Engineer: The binder covers a stretch of helix and the neighbouring strands and loops of an aspartate kinase from Desulfobulbaceae.

The target sequence is MDEHLPPPDDPRIDIGGIKFSPELVQYTCRQVSSADRSLSELLRQMAERRINLSFYCSGRDGELSRGTFCVAAADAVQVDRIFDGLSPDEAGANGQPWTGRVERITRIGTLTIFPHRRSPTLLGRVVASLAEAGIPIHSLCTSISALSVNIDFPLLDEAVAILGAVVDLPEHHSPFRPEFSITQIKR

The starting minibinder is SEEVEITIREEEVLDDDGDLIEAIIIMIVADKDVSNDTLMRVFQWIASRFPDADNVLVQLFRR

The predicted pose of the binder on its target:
């Protein structure tokens, strides 16, 4: 019975930087037929209200779509109102209500990594490191230039420390630069 | 039992320079009770299937 872990001599992966989010709320719209219109209408109303997205990912499964996005926690009340105001006709041809197809997760943090290559090696190393630490992954999306992972907000600092073992960061990197933080609404 | 659905397709996407490239798009839909160990195995399987592929894009959704 092998008790030995794999050797830790995998080469570190160079990245350009890491960004962290403030506290977010994640919304997932699932199984919305023809409903690029419904998700598009939601996004249009959010833009009219100047609600910024800090994460957006959409996927297609045949004729059905899924969309996941995150907003600042302070904006979640307005987003909930937009969902409540969407008519059933905007949900699809049969007028099915879509409010039951939206999932909401509070206290989300987005970790964004700027990879040099669009290969699964970095992705696999990141996922394995988070899994070993017991950090649940709520959603994940890669683009051509970046990998973004949504985890529990209180675990962001731990996740960065864990990733420090598998990536090399530039010496000038500052994950908490004030100029790049999302402004919270204060009372 | 844990349920994971994986869809693999090829799409043309624009890179940062505005050039069209072919990307392998892997969409993963996992139930909320899917463990981190199962997700790790899924991503290890992806890495073994595409060990040197460029332009592999992945989307993970929970249901």
């Amino acid at each position: 019975m092998d008790e030995h872990l794999p050797p830790p001599d995998d080469p570190r992966i160079d990245i350009g930087g890491i960004k962290f989010s403030p506290e977010l709320v994640q919304y997932t719209c699932r199984q919305v037929s023809s409903a690029d219109r419904s998700l598009s209408e939601l996004l249009r109303q959010m833009a009219e209200r100047r609600i910024n997205l800090s994460f957006y990912c959409s996927g297609r499964d045949g004729e059905l779509s899924r969309g996941t996005f995150c907003v600042a926690a302070a904006d979640a009340v307005q987003v909930d109102r937009i969902f409540d105001g969407l008519s059933p006709d905007e949900a699809g041809a049969n007028g099915q209500p879509w409010t039951g197809r939206v999932e909401r997760i509070t206290r989300i943090g987005t970790l964004t990594i700027f990879p040099h290559r669009r290969s699964p090696t970095l992705l696999g190393r990141v996922v394995a490191s988070l899994a070993e630490a017991g950090i649940p992954i709520h959603s994940l999306c890669t683009s051509i230039s970046a990998l973004s992972v949504n985890i529990d907000f209180p675990l962001l600092d731990e996740a960065v420390a864990i990733l420090g073992a598998v990536v090399d960061l530039p010496e000038h990197h500052s994950p908490f630069r004030p100029e790049f933080s999302i402004t919270q609404i204060k009372r | 039992s844990e349920e994971v659905e994986i869809t693999i397709r090829e799409e043309e996407v624009l890179d940062d320079d505005g050039d069209l490239i072919e990307a392998i798009i892997i969409m993963i839909v996992a139930d909320k009770d899917v463990s981190n160990d199962t997700l790790m195995r899924v991503f290890q399987w992806i890495a073994s299937r595409f060990p040197d592929a460029d332009n592999v894009l992945v989307q993970l959704f929970r249901r």

How should I read the answers as we swap binder residues?

Analyst: Every structure and binding effect here is computed, not measured. Each mutant is built on the running best and compared with it.

Engineer: Take F61L. F61, on the binder's third strand, rests against target C57, S58, G59, R66 and T68.

Analyst: It is predicted to impair binding, and no reliable pose emerges. Leucine probably cannot cover this patch as a broad, flat ring does.

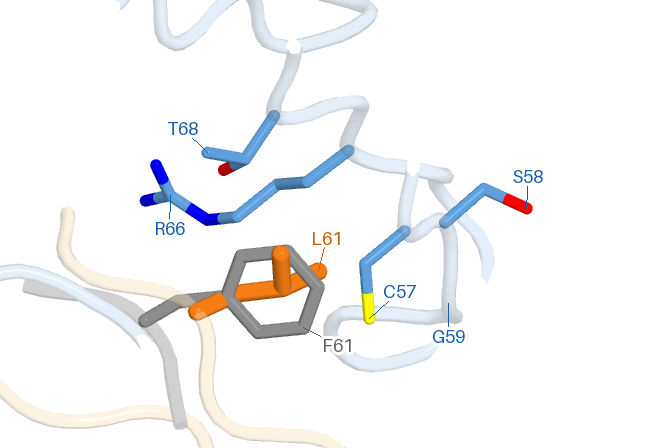
F61L beside target C57, S58, G59, R66 and T68, with the old side chain gray, the new one orange and target residues blue. Dashes in these pictures mark polar contacts in a single prediction; the text counts only contacts that most of the models share.

Engineer: And R62V, next door? The arginine touches target H138 and hydrogen-bonds to the backbone of I137.

Analyst: This is predicted to be beneficial and becomes the running best. Valine gives up the hydrogen bond but still meets H138. Its branched shape favors strands, which may steady this segment.

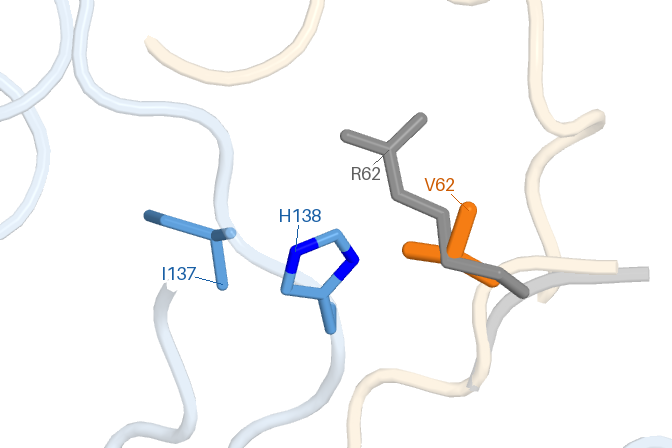
R62V with target I137 and H138.

Engineer: What about E11L/P51L/N55S? E11, on the first strand, forms a salt bridge with target R60. In the loop, P51 grazes target S119 and T121, and N55 grazes R118.

Analyst: The mutant is predicted to be strongly deleterious, with no dependable pose. Losing the salt bridge or the proline's rigidity could matter, but the swaps cannot be separated.

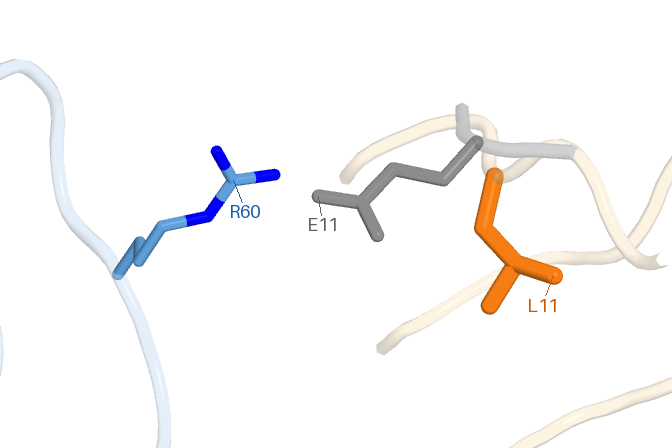
E11L near target R60, with the mutant laid onto the earlier design's pose.

Engineer: How does D16L/A47R/F61L fare? Loop residue D16 brushes target R118, I144 and S145, helix residue A47 brushes P120 and T121, and F61 fills its usual patch.

Analyst: It is predicted to impair binding severely, and its placement is uncertain. F61L is unfavorable alone, and the other swaps may add to the damage.

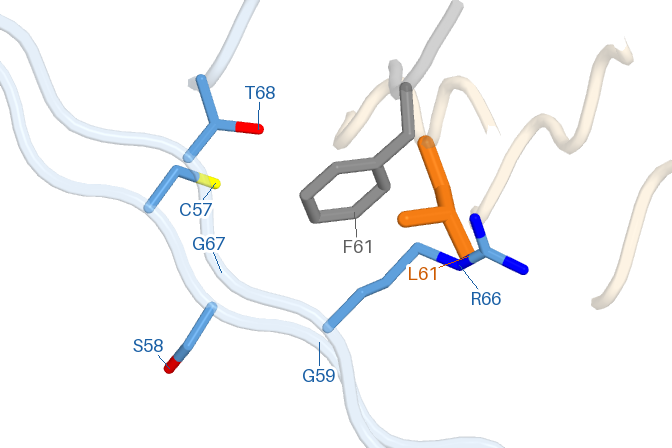
F61L, laid onto the earlier design's pose, with target C57, S58, G59, R66, G67 and T68.

Engineer: F50M changes a loop residue that only skims target P120.

Analyst: That is predicted to be neutral, so F50 stays. Methionine skims P120 too, suggesting that such light contact needs no ring.

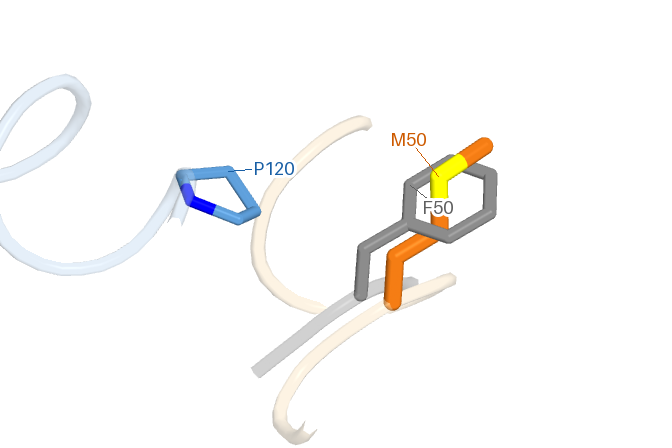
F50M next to target P120.

Engineer: What of A47S, where the binder's helix just reaches target P120 and T121?

Analyst: It is predicted to be deleterious. Serine makes the same faint contacts, so they offer no explanation. It may simply support the helix less well than alanine.

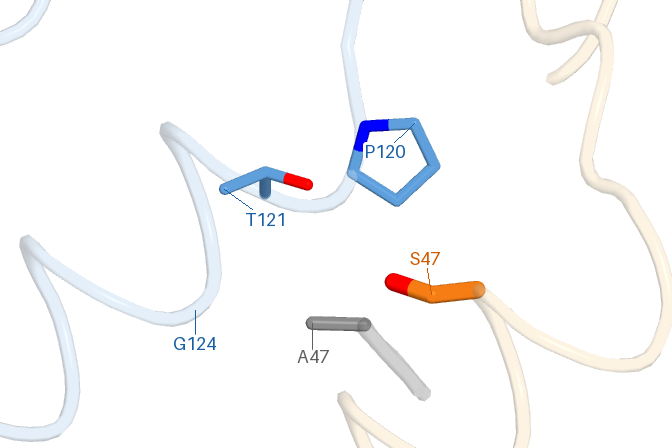
A47S with target P120, T121 and G124.

Engineer: And I46L? This helix residue also lies at the fringe of target P120.

Analyst: The predicted effect is neutral, and I46 is kept. Leucine grazes P120 similarly, while binder F43 loses touch with target L140 at no evident cost.

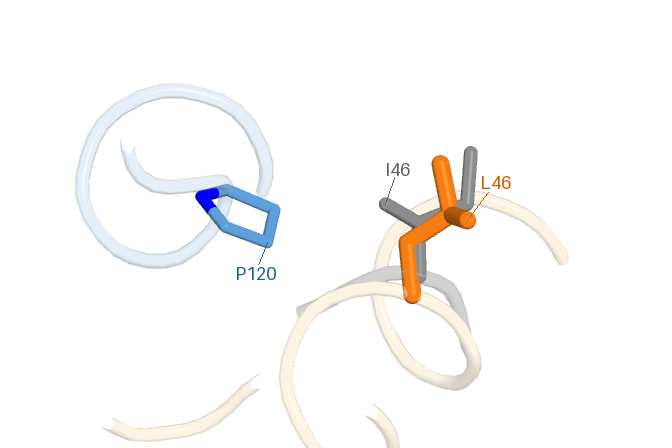
I46L near target P120.

Engineer: Consider E5K, on the first strand. E5 has no steady target contact now, though it lies near target D61 in the starting design.

Analyst: It is predicted to improve binding and is carried forward. K5 forms a salt bridge with D61, so the likely gain is an attraction where like charges could previously meet.

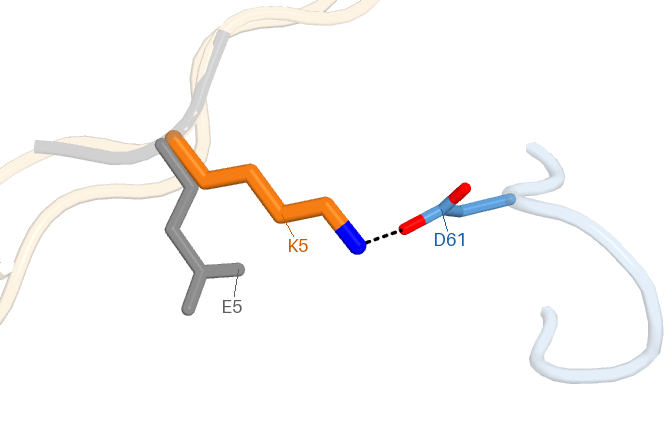
E5K with target D61.

Engineer: What happens with I24P/N36L/Q59K? I24, on the second strand, has no lasting target contact. Helix residue N36 meets target A131. Q59, on the third strand, touches target C57 and hydrogen-bonds to the S58 backbone.

Analyst: The combination is predicted to be highly deleterious. L36 adds target E132, K59 adds packing with S58 and C141, and binder F43 loses target L140. Proline lacks a backbone amide hydrogen and could disrupt the binder's sheet, though it isn't tested alone.

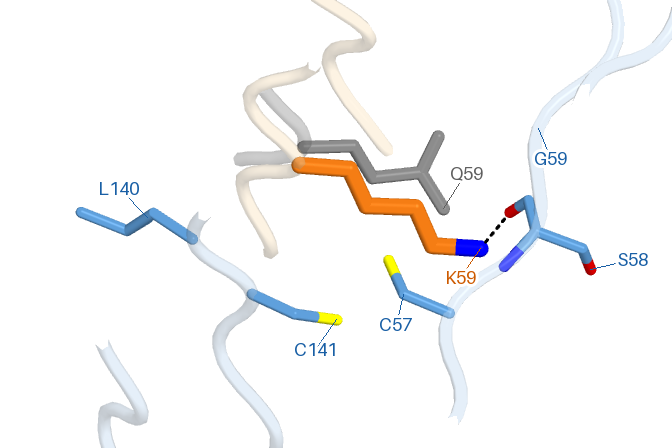
Q59K with target C57, S58, G59, L140 and C141.

Engineer: And N55Y by itself? This loop asparagine currently makes no consistent contact with the target.

Analyst: It is predicted to impair binding sharply, although tyrosine reaches target I144. That contact doesn't explain the loss. Asparagine adopts unusual backbone angles readily, so the loop may depend on it.

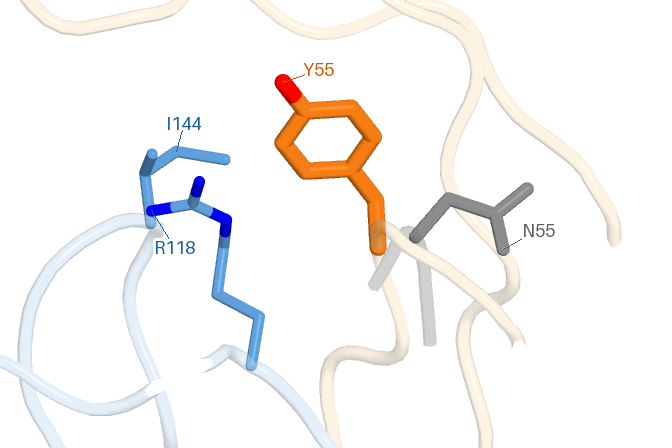
N55Y with target R118 and I144.

Engineer: Suppose it comes within V4I/N55Y/Q59K. V4, on the first strand, has no steady target contact either, and Q59 meets target C57 and S58.

Analyst: This is predicted to be deleterious, though less so than N55Y alone. I4 stays clear, K59 keeps glutamine's contacts, and Y55 lies against target R118 and I144. Binder V13 loses I144, perhaps displaced by the tyrosine. Why the penalty is smaller is unclear.

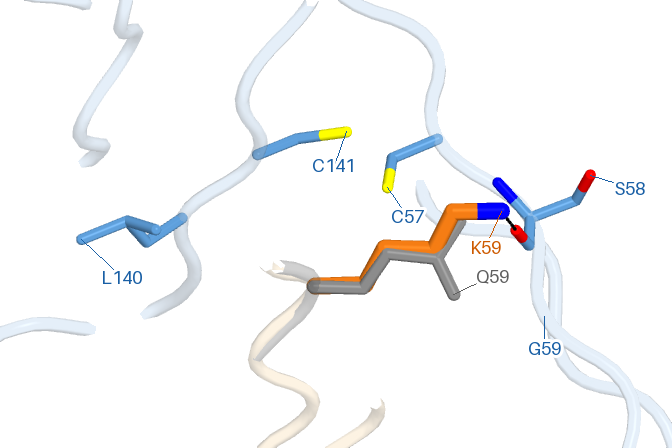
Q59K among target C57, S58, G59, L140 and C141.

Engineer: What does Q59D do to that contact with target C57 and the S58 backbone?

Analyst: It is predicted to impair binding. Aspartate keeps C57, adds C141 and moves its hydrogen bond to the T142 backbone. Binder N55 also bonds to target R118, and binder L57 meets T142. Despite these additions, a charge may be costly here, or the S58 bond may matter more.

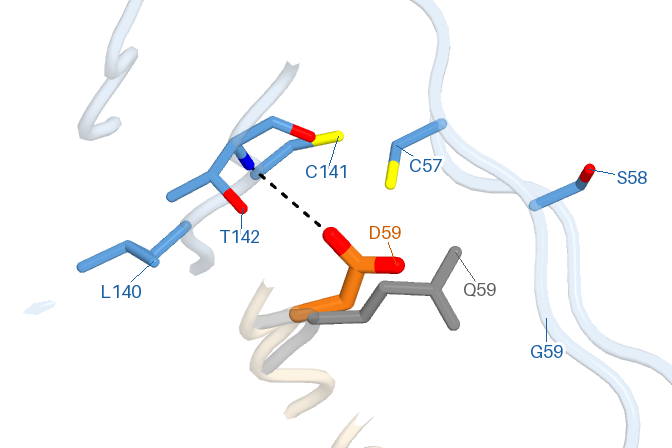
Q59D with target C57, S58, G59, L140, C141 and T142.

Engineer: How about M27Y/L39M/F61Y? M27, on the second strand, lies over target G59, R60 and R66. Helix residue L39 grazes target V127, and F61 covers C57 to G59 and R66 to T68.

Analyst: The set is predicted to be deleterious. Y27 loses R66, and M39 still grazes V127. Y61 keeps only R66 from the old patch, touching target T28 and hydrogen-bonding to E103 instead. Smaller shifts occur elsewhere, but leaving that patch is a plausible, unisolated cause.

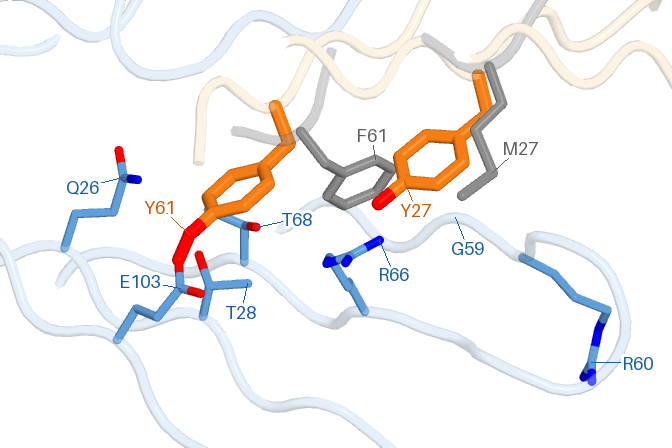
F61Y and M27Y with target Q26, T28, G59, R60, R66, T68 and E103.

Engineer: Take V58K. This third-strand valine sits against target L123, and its backbone hydrogen-bonds with T142.

Analyst: It is predicted to impair binding drastically, leaving no trustworthy pose. Lysine probably puts a charge in a hydrophobic spot and unsettles the pairing of binder and target strands.

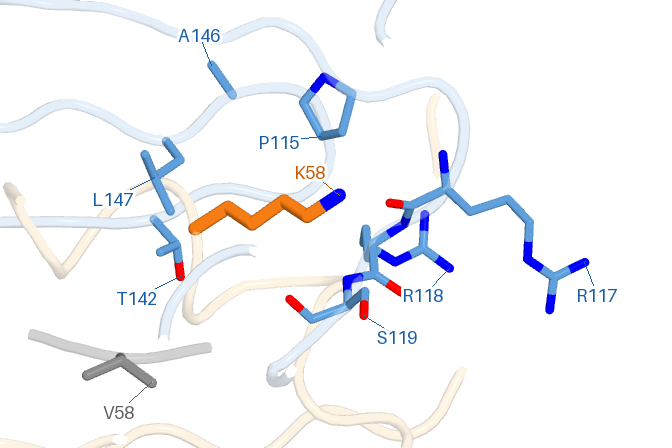
V58K, laid onto the earlier design's pose, with target P115, R117, R118, S119, T142, A146 and L147.

Engineer: And R9Y/Q59E/L60I? R9, on the first strand, brushes target G59 and R60. Q59 meets target C57 and S58, while L60 packs with target L140 and pairs with its backbone.

Analyst: This is predicted to be very deleterious, again without a reliable pose. An acid at 59 echoes Q59D, and isoleucine might fit L140 poorly, but neither can be singled out.

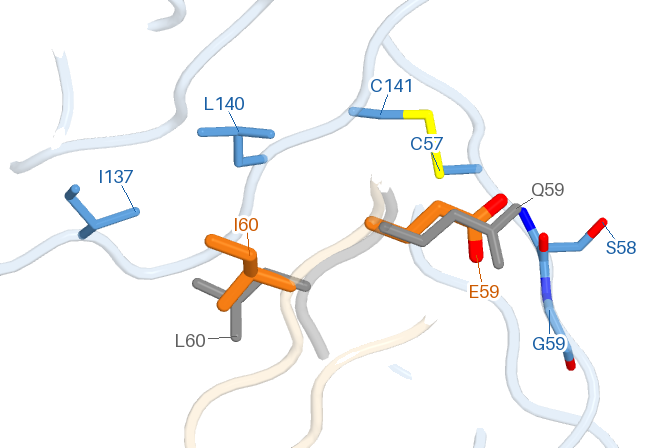
Q59E and L60I with target C57, S58, G59, I137, L140 and C141.

Engineer: What about T7Y/L57G/Q59K? T7, on the first strand, just reaches target D61. L57, on the third, leans on target S143 and I144, and Q59 meets C57 and S58.

Analyst: It is predicted to impair binding greatly. Y7 touches and hydrogen-bonds to D61, while binder K5 loses its salt bridge there. G57 merely grazes target T142, and K59 keeps glutamine's contacts. Lost leucine packing, a floppier strand and the broken bridge could all contribute.

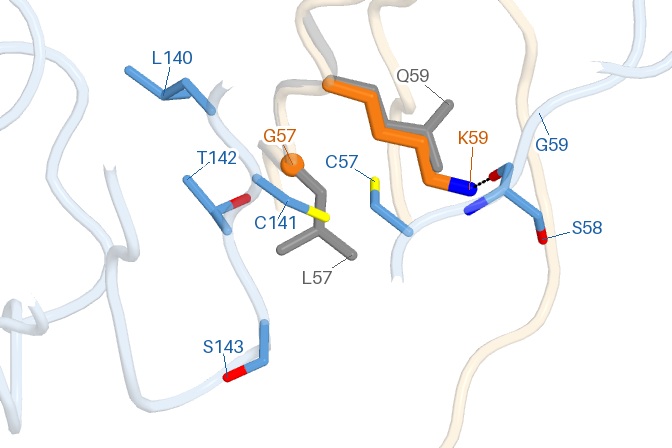
Q59K and L57G with target C57, S58, G59, L140, C141, T142 and S143.

Engineer: And N36L/L39I/M40K, all in the binder's helix? N36 touches target A131, L39 grazes V127, and M40 rests on A128 and A131.

Analyst: The mutant is predicted to be strongly beneficial and becomes the running best. L36 spreads over target A131, G134, I135 and P136, while I39 still grazes V127. K40 lies along A128 and E132, forming a salt bridge with E132, and binder K32 gains one with target E103. Wider hydrophobic cover and matched charges probably help, though no swap earns the credit alone.

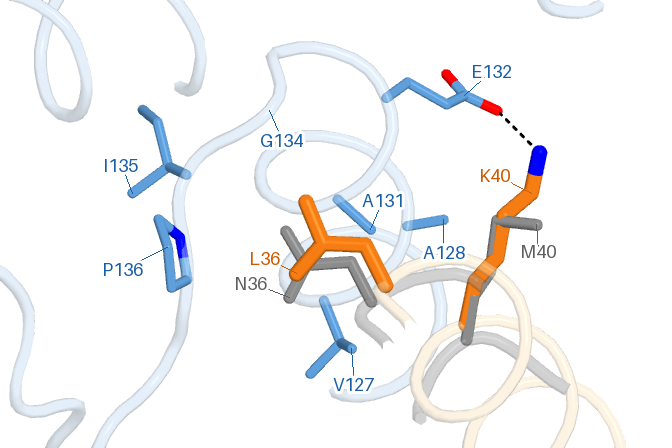
N36L and M40K with target V127, A128, A131, E132, G134, I135 and P136.

Engineer: Which design is best overall?

Analyst: That one, carrying E5K/N36L/L39I/M40K/R62V. It is predicted to bind far better than the start, with a confidently modelled interface.

Its sequence is SEEVKITIREEEVLDDDGDLIEAIIIMIVADKDVSLDTIKRVFQWIASRFPDADNVLVQLFVR

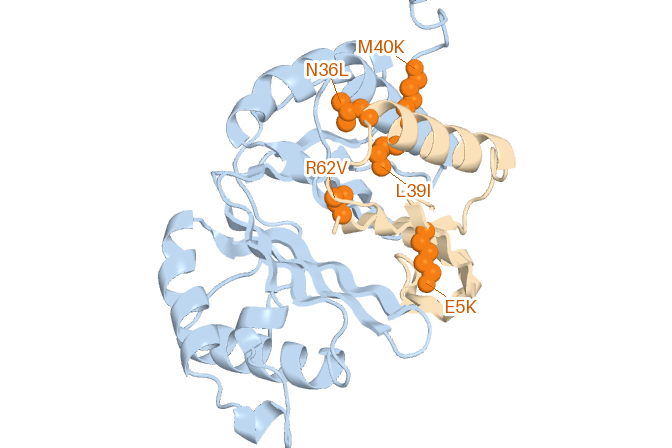
The whole final complex, with the target pale blue, the binder pale orange and the side chains that differ from the start as orange spheres.

Engineer: So what does this target want from a binder?

Analyst: The predictions favor a binder strand that pairs with the target backbone at L140 and T142. Along it, they favor hydrophobic L57, V58 and L60, uncharged glutamine at 59, phenylalanine at 61 over the target's C57 to G59 patch, and valine at 62.

On the binder's helix, F43 covers target L123, V127 and L140, while leucine at 36, isoleucine at 39 and lysine at 40 are favored as a group. Binder lysines 5, 32 and 40 complement target D61, E103 and E132. Positions 46 and 50 tolerate the similar hydrophobic residues tried.

The predictions disfavor lysine at 58, aspartate at 59, leucine at 61, tyrosine at 55 and serine at 47. Proline at 24 and glycine at 57 are suspect, though seen only in combinations. Extra contacts alone do not ensure better predicted binding, so preserve the paired strand and match the charges around it.